Designing a nanobody against a Bacillales group-specific protein

Target, a group-specific protein from Bacillales, or possibly one domain of it: MIPANIKVQIDEKALKQYIHEQLEQQIQHECLLVDVIKLAILLSMSQRFIEEEFLQDPRVRQFEVRKNKKRWYWYKETTEVIKQIIEDEWNK

Starting nanobody (VHH): QVQLQESGGGLVQAGGSLRLSCAASGTEVRDISMGWYRQAPGKQREWVAGITHNGSQYYADFVKGRFTISRDNAKNTVFLQMNSLKPEDTAVYYCNRIITSTRHRREPWGKGTQVTVSS

Folding the sequences together gives this model.
């Protein structure tokens, strides 16, 4: 049942809040950049492990962005190339 | 001891093609991952392409399908076919082992081969 029928106008405040929440979920799923901490969480690996296994690899480093003393990685490109490295070199 | 010798560079007009070769001795290219790097004047050396010991090919994003890495195990040689060359591809090109971890051991760089692309 749609409660908006009680008032001619639909509850715009509730609708805007719902749309805002859906947009924030979509943006979070399509992250543009990730830092080392977030990348480790996404991979279910320690930061030390990804540093040793992936972050020195030129296939990954090409997507590194540095600002001041912090490192960021283009999310889509980095996760795609890490998957390719794993597929090519793990289980061998 | 490992020795790597680059060749095949030269002067070419924009839109042209060159094929670079990397002849290896002291190692078998089929057993290691090999890559091409380039260095333009005043810039840091940057990775261009790689081929793993399993034969999988990888490219830097700026290549955009213009280059193809390959190898010939019988000749112990790695190649870089460069098509649709642009003036910004002007650099000295080097081959070396792909360095993928914090414990890497870089081989000595060779002299490289100059690629010059005129407009």
């Amino acid at each position: 049942m749609i409660p908006a029928n009680i008032k001619v106008q639909i509850d715009e405040k509730a609708l805007k809040q719902y749309i805002h929440e859906q947009l924030e979920q979509q943006i979070q799923h399509e992250c543009l950049l990730v830092d080392v901490i977030k990348l480790a969480i996404l991979l279910s690996m320690s930061q030390r492990f990804i540093e040793e296994e992936f972050l020195q690899d030129p296939r990954v480093r090409q997507f590194e962005v540095r600002k001041n003393k912090k490192r960021w990685y283009w999310y889509k490109e980095t996760t795609e190339v890490i998957k390719q490295i794993i597929e090519d070199e793990w289980n061998k | 001891q490992v020795q790597l010798q680059e060749s095949g560079g030269g002067l070419v007009q924009a839109g042209g093609s060159l094929r670079l070769s990397c002849a290896a001795s002291g190692t078998e290219v089929r057993d290691i991952s090999m890559g091409w790097y380039r260095q333009a004047p005043g810039k840091q050396r940057e990775w261009v392409a790689g081929i793993t010991h399993n034969g999988s090919q990888y490219y830097a994003d700026f290549v955009k399908g213009r280059f193809t890495i390959s190898r010939d195990n019988a000749k112990n040689t790695v190649f870089l076919q460069m098509n649709s060359l642009k003036p910004e591809d002007t650099a000295v090109y080097y081959c070396n082992r792909i360095i993928t971890s914090t414990r890497h051991r870089r081989e000595p760089w060779g002299k490289g081969t100059q690629v010059t692309v005129s407009s």

The site was mostly helical and spanned two stretches of the target, one around D57, P58, R59 and Q62, the other around Q84 and D88. The binder's framework and CDR3 met the first, while CDR2 reached the second and also touched R59. Residues are numbered sequentially along each chain, not by an antibody scheme.

All structures and binding outcomes here were computed, and none came from an assay. Each round made substitutions in the reference, the best design up to that point, and was compared with it.

1. T100K, in CDR3, was predicted to strengthen binding. The threonine had rested against target D57, whereas the longer, positive lysine formed a salt bridge with target E89. That pairing probably outweighed its closeness to the like-charged target R59 and the loss of a hydrogen bond from binder Y58 to target D88. The variant became the reference.

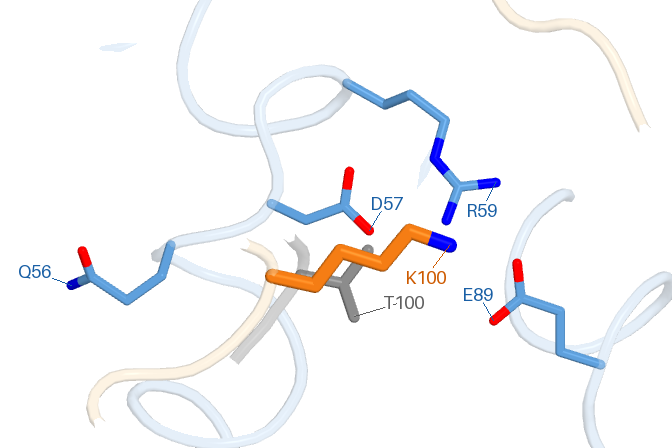
T100K near target Q56, D57, R59 and E89, with the old side chain gray, the new one orange and target residues blue. Throughout, dashed lines are the polar contacts of just the one model drawn; the text follows the consensus of the predictions, so the two can differ.

2. With T52G, H53R and Y58F in CDR2, computed binding went up. Neither T52 nor H53 had made steady contact. In a shifted pose, G52 grazed target D88, and binder R53 and N54 hydrogen-bonded to it through their backbones. Binder Y58 had hydrogen-bonded to and packed on target R59; phenylalanine, lacking the hydroxyl, lay against R59, V81 and Q84. Binder S33 also gained a hydrogen bond to target E89. No substitution could be credited alone, and all three were kept.

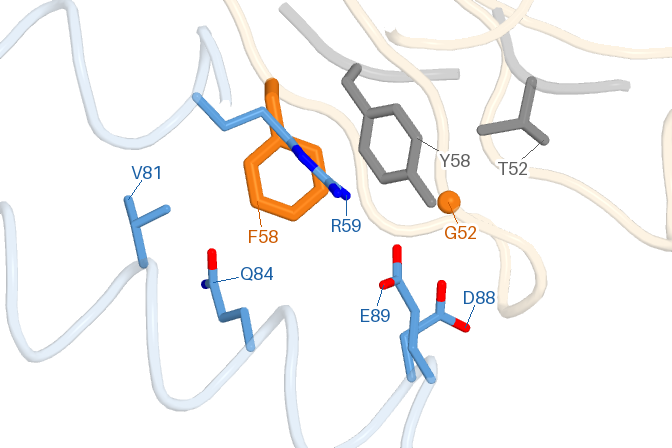
Y58F and T52G with target R59, V81, Q84, D88 and E89.

3. K100M, S101R and T102L, in CDR3, were predicted to be very harmful. The variant had no reliable binding pose. Binder S101 and T102 had only brushed the target, but K100 had formed salt bridges with target D57 and E89. Losing that charge was a plausible cause, although the two bulkier neighbors may have contributed.

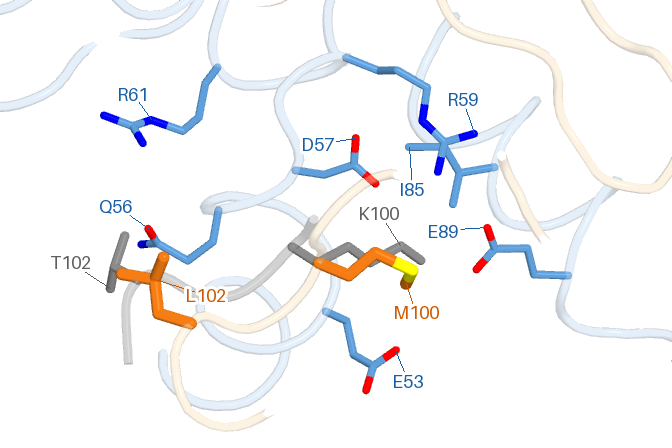
K100M and T102L with target E53, Q56, D57, R59, R61, I85 and E89.

4. S33Y, in CDR1, was predicted to weaken binding. The serine had hydrogen-bonded to target E89, while tyrosine found no lasting partner. Backbone hydrogen bonds from binder R53 and N54 to target D88 also disappeared, suggesting that the large ring disturbed the seating of CDR2.

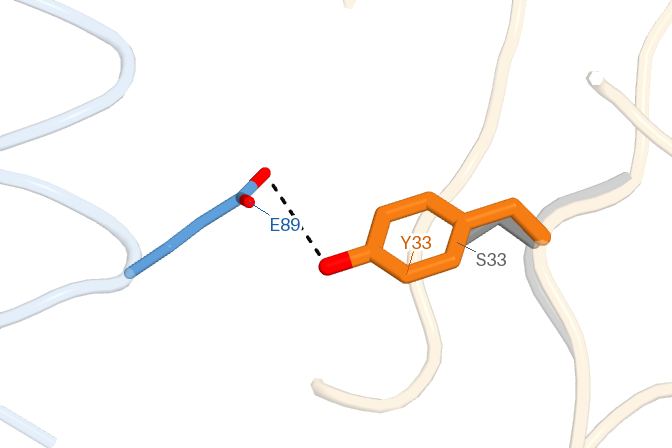
S33Y near target E89, with the old binder laid onto the new pose.

5. S56T, in CDR2, was predicted to be helpful. Serine had made no steady contact in the reference, but threonine both hydrogen-bonded to and packed against target D88. Its extra methyl group may have added surface while orienting the hydroxyl. Binder F58 now reached target I85, binder R53 packed on target E89, and binder K100 traded its salt bridge with target D57 for one with E53. T56 was carried forward.

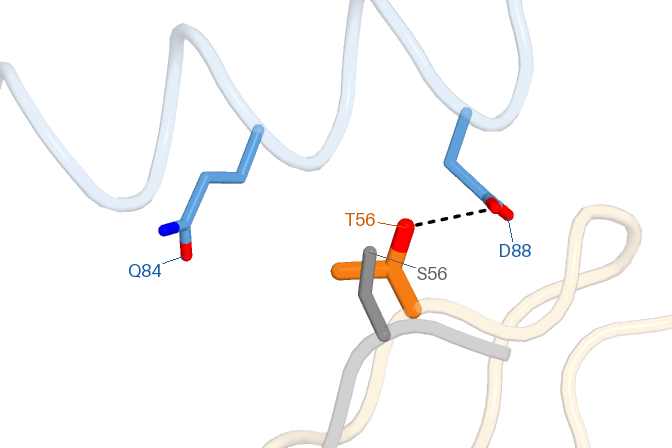
S56T beside target Q84 and D88.

6. Computed binding went down with S33N in CDR1 and S101P in CDR3. Asparagine kept the hydrogen bond to target E89, and proline, like serine, just skimmed target Q56. Binder G55 gained a backbone hydrogen bond to target D88, and binder R53 left target K92. These small changes did not explain the decline.

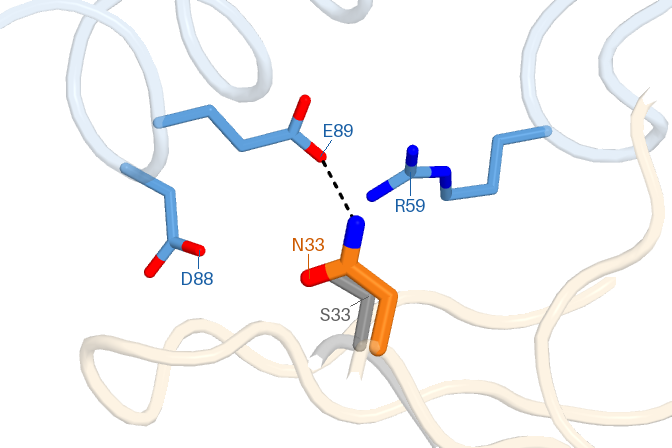
S33N with target R59, D88 and E89.

7. D31N in CDR1 and Y59H in CDR2 left computed binding about the same. Binder position 31 had no stable contact either way. The backbone of binder Y59 had hydrogen-bonded to target Q62, which histidine only grazed. The contact changes at binder G55 and R53 from round 6 recurred, so they were unlikely to account for that earlier decline. The reference stayed.

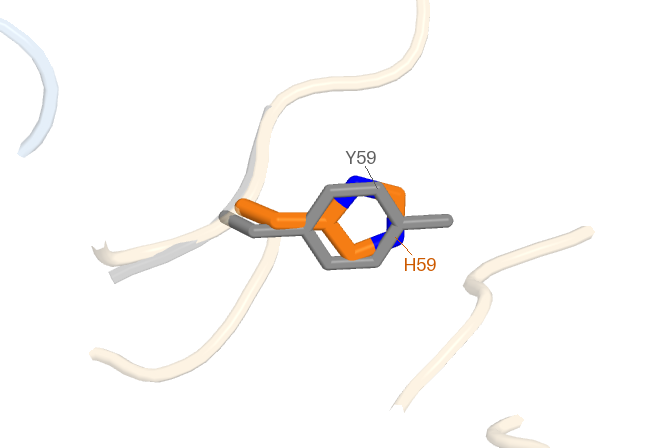
Y59H, with no target residue close enough to be drawn.

8. S101G, in CDR3, was predicted to be harmless. Serine had lightly touched target Q56, and the more flexible glycine formed a backbone-to-backbone hydrogen bond with it, while binder R53 again left target K92. The new bond brought no net gain, and the substitution was not kept.

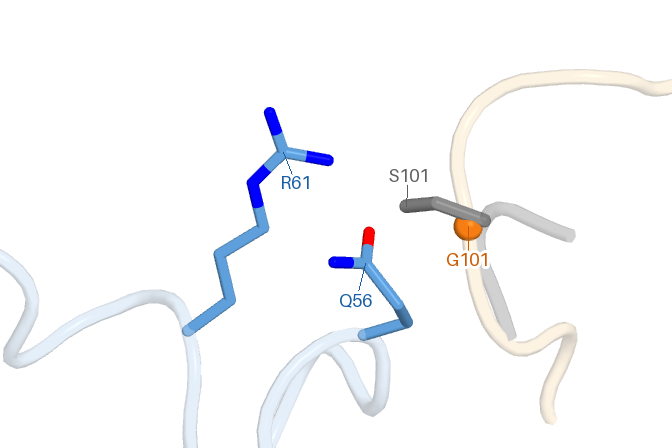
S101G near target Q56 and R61.

9. F58D, in CDR2, was predicted to weaken binding severely. No dependable pose remained. The ring had covered target R59, V81, Q84 and I85, a surface of hydrophobic side chains and the carbon stems of polar ones. Aspartate might seem a good partner for the arginine, but it was probably too short to cover this patch and costly to bury there.

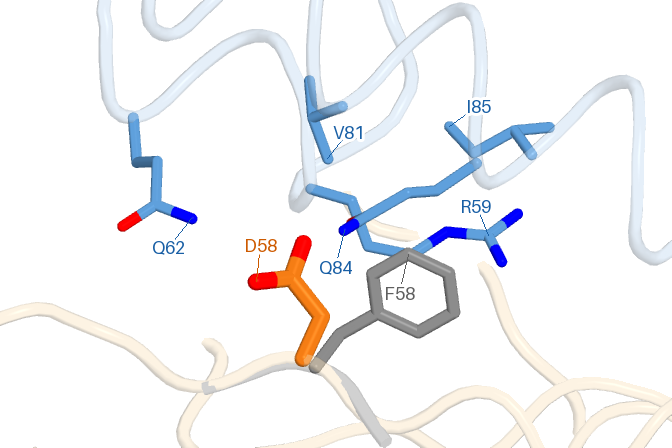
F58D with target R59, Q62, V81, Q84 and I85, the variant laid onto the earlier design's pose.

10. R53I and F58Q, both in CDR2, were predicted to be harmful. Isoleucine preserved the backbone hydrogen bond to target D88 and the packing on E89, but lacked arginine's bond to the E89 backbone and its contact with K92. Glutamine retained only target R59 from the ring's patch. Binder T56 also lost target D88, and binder K100 lost target E53. Either substitution could have been responsible.

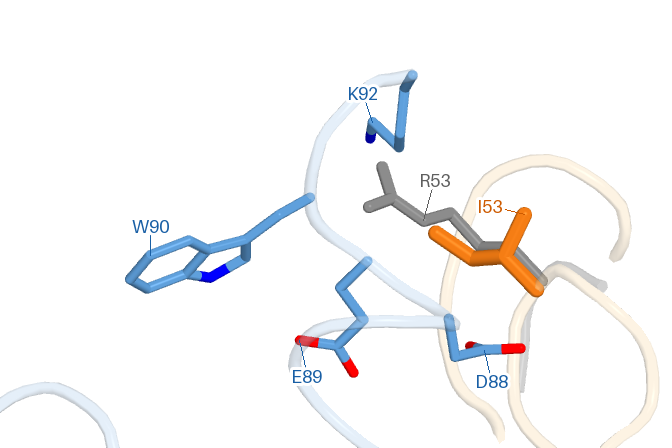
R53I with target D88, E89, W90 and K92.

11. With D31T, F58L and I99V, one in each CDR, computed binding fell sharply. Binder position 31 remained out of contact, and V99, like I99, only skirted the target around Q56 and P58. Leucine held target R59 and V81 but missed Q84 and I85, and the T56 and K100 contacts lost in round 10 were lost again. The smaller side chain at 58 was the likeliest cause, though it was not tested alone.

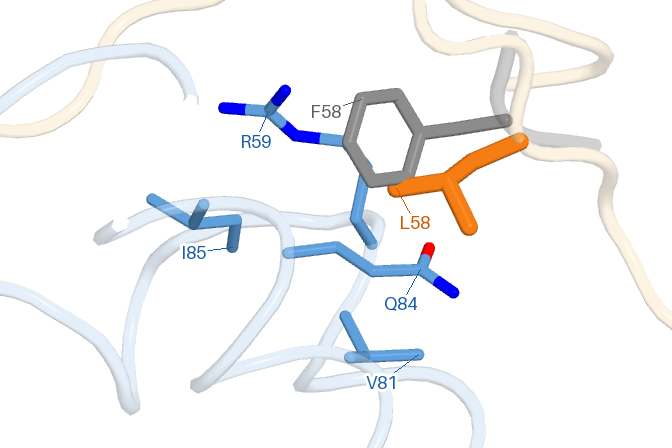
F58L against target R59, V81, Q84 and I85.

12. D31L, in CDR1, made no appreciable difference to computed binding. Neither side chain engaged the target steadily, and the familiar changes at binder G55 and R53 returned. Swapping a charge for a hydrophobic group apparently mattered little outside the interface. The reference was unchanged.

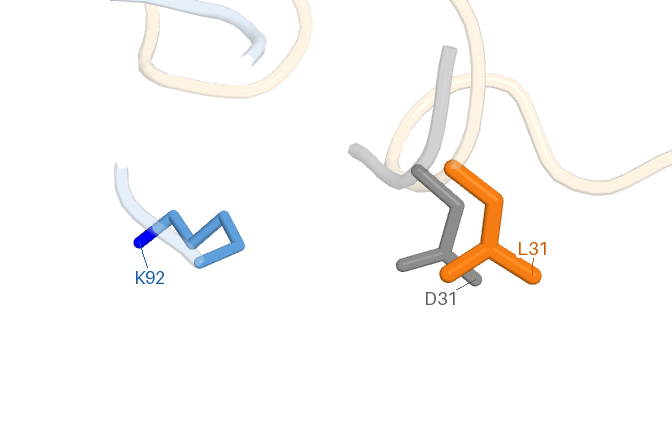
D31L with target K92.

13. I98Q and H104Y, in CDR3, were predicted to strengthen binding. Isoleucine had packed on target P58 and R59, and glutamine kept only R59. Y104 lightly touched target P58, where histidine had made no steady contact. Binder K100 gained a backbone-to-backbone hydrogen bond with target D57, while binder S33 lost its bond to target E89. A better-seated CDR3 may explain the gain, which could not be assigned to either substitution. Both entered the reference.

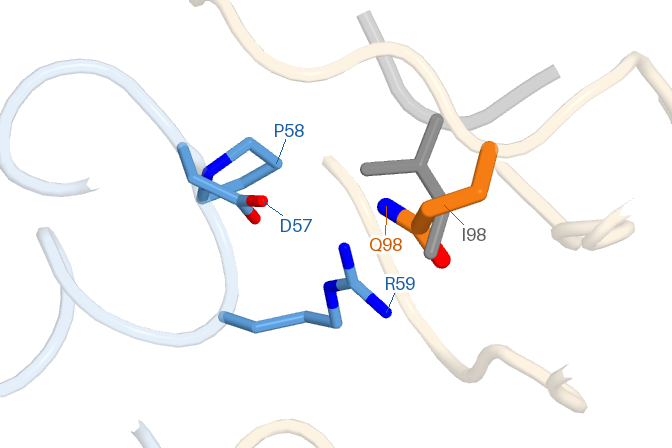
I98Q beside target D57, P58 and R59.

14. G52R, in CDR2, sent computed binding far down. The nanobody could no longer be placed with confidence. Glycine had sat just within reach of target D88. Although arginine is opposite in charge to D88, there was probably no room for so long a side chain where the loop approached the helix.

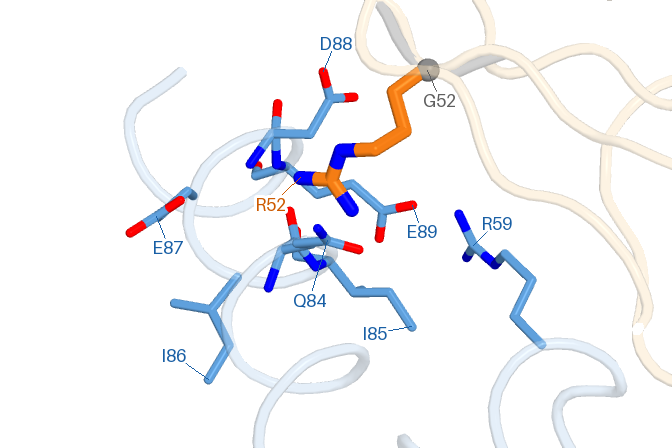
G52R with target R59 and Q84 through E89, the variant laid onto the earlier design's pose.

15. S33Y in CDR1 together with G52R in CDR2 was predicted to be strongly harmful. Again no reliable pose emerged. Both small residues had lightly contacted target D88, and binder S33 had also brushed target E89. Each substitution had lowered computed binding alone, and their combination was consistent with crowding in this region.

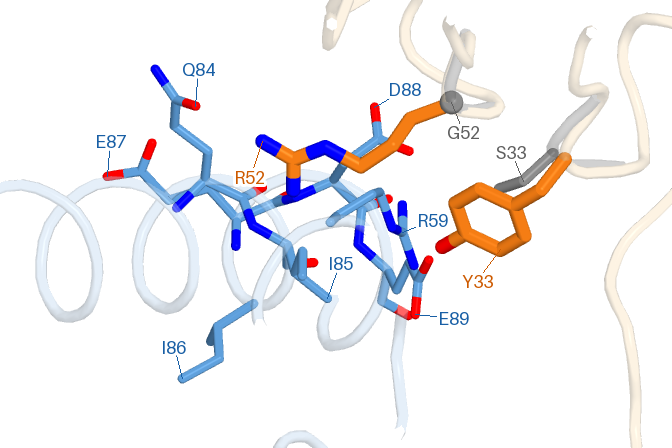
G52R and S33Y with target R59 and Q84 through E89, the variant laid onto the earlier design's pose.

16. N54S, G55P and F58L, all in CDR2, were predicted to weaken binding greatly. Serine still hydrogen-bonded to target D88, but proline lost glycine's slight contact with it, and leucine again missed target Q84 and I85. Binder R53 lost its own backbone's bond to D88, and binder T56 moved from D88 to Q84. New hydrogen bonds from binder S33 to target E89 and from R53 to the D88 backbone evidently did not compensate. The missing ring, a stiffer turn or both may have been at fault.

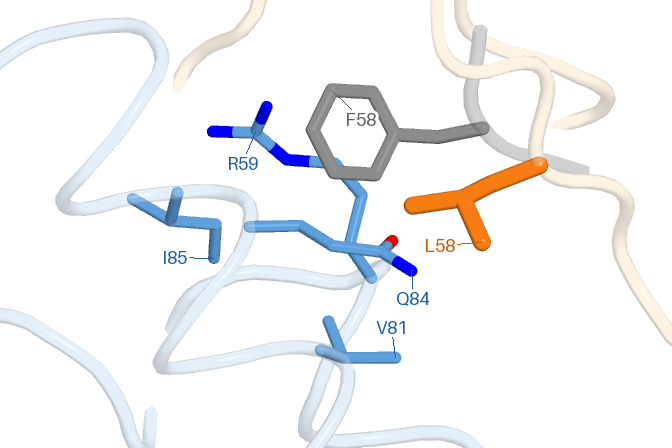
F58L with target R59, V81, Q84 and I85.

17. Computed binding dropped steeply with T56R and F58E in CDR2. The variant had no credible pose. On paper, arginine could pair with target D88 and glutamate with target R59. However, they replaced threonine's close fit on D88 and the ring's packing on R59, V81, Q84 and I85, for which complementary charges were apparently no substitute.

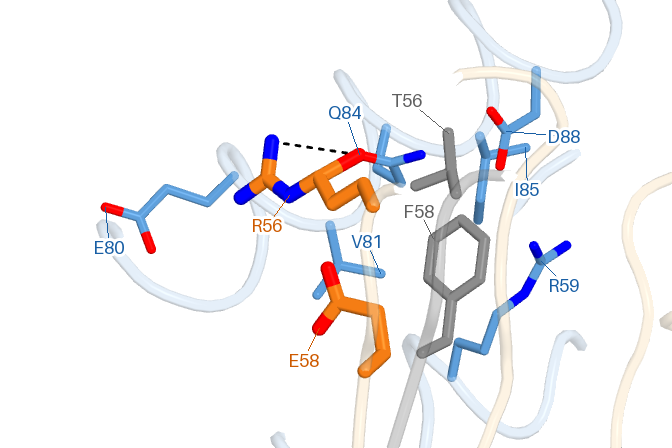
F58E and T56R with target R59, E80, V81, Q84, I85 and D88.

The best design was the reference from round 13, carrying T52G, H53R, S56T, Y58F, I98Q, T100K and H104Y. Its modelled interface was confident, and its predicted binding was far stronger than the starting nanobody's.

Final sequence: QVQLQESGGGLVQAGGSLRLSCAASGTEVRDISMGWYRQAPGKQREWVAGIGRNGTQFYADFVKGRFTISRDNAKNTVFLQMNSLKPEDTAVYYCNRQIKSTRYRREPWGKGTQVTVSS

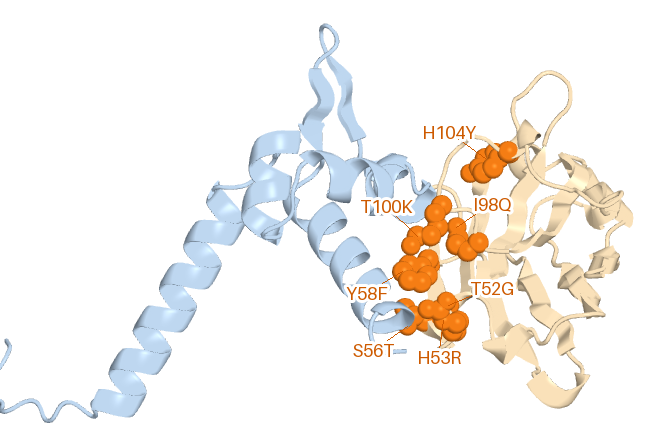
The final complex, with the target pale blue, the binder pale orange and side chains that differ from the start as orange spheres.

The predictions favored an aromatic ring at binder position 58, with phenylalanine covering target R59, V81, Q84 and I85. Around target D88, they favored a close CDR2, with backbone hydrogen bonds from binder R53 and N54, threonine at 56, and small residues at 33 and 52. They also favored lysine at binder 100, reaching target E53 and E89 and backbone-bonded to D57. Binder W47 on target P58 and R59, Q98 on R59, and the backbones of binder Y59 and D61 on target Q62 completed the interface, though none of these was varied alone.

The predictions argued against bulky side chains at binder 33 or 52 and against acidic ones at 58. Less conclusively, because other substitutions came with them, they disfavored leucine or glutamine at 58, proline at 55, arginine at 56 and removing the charge at 100. Binder position 31 tolerated change but offered no predicted gain.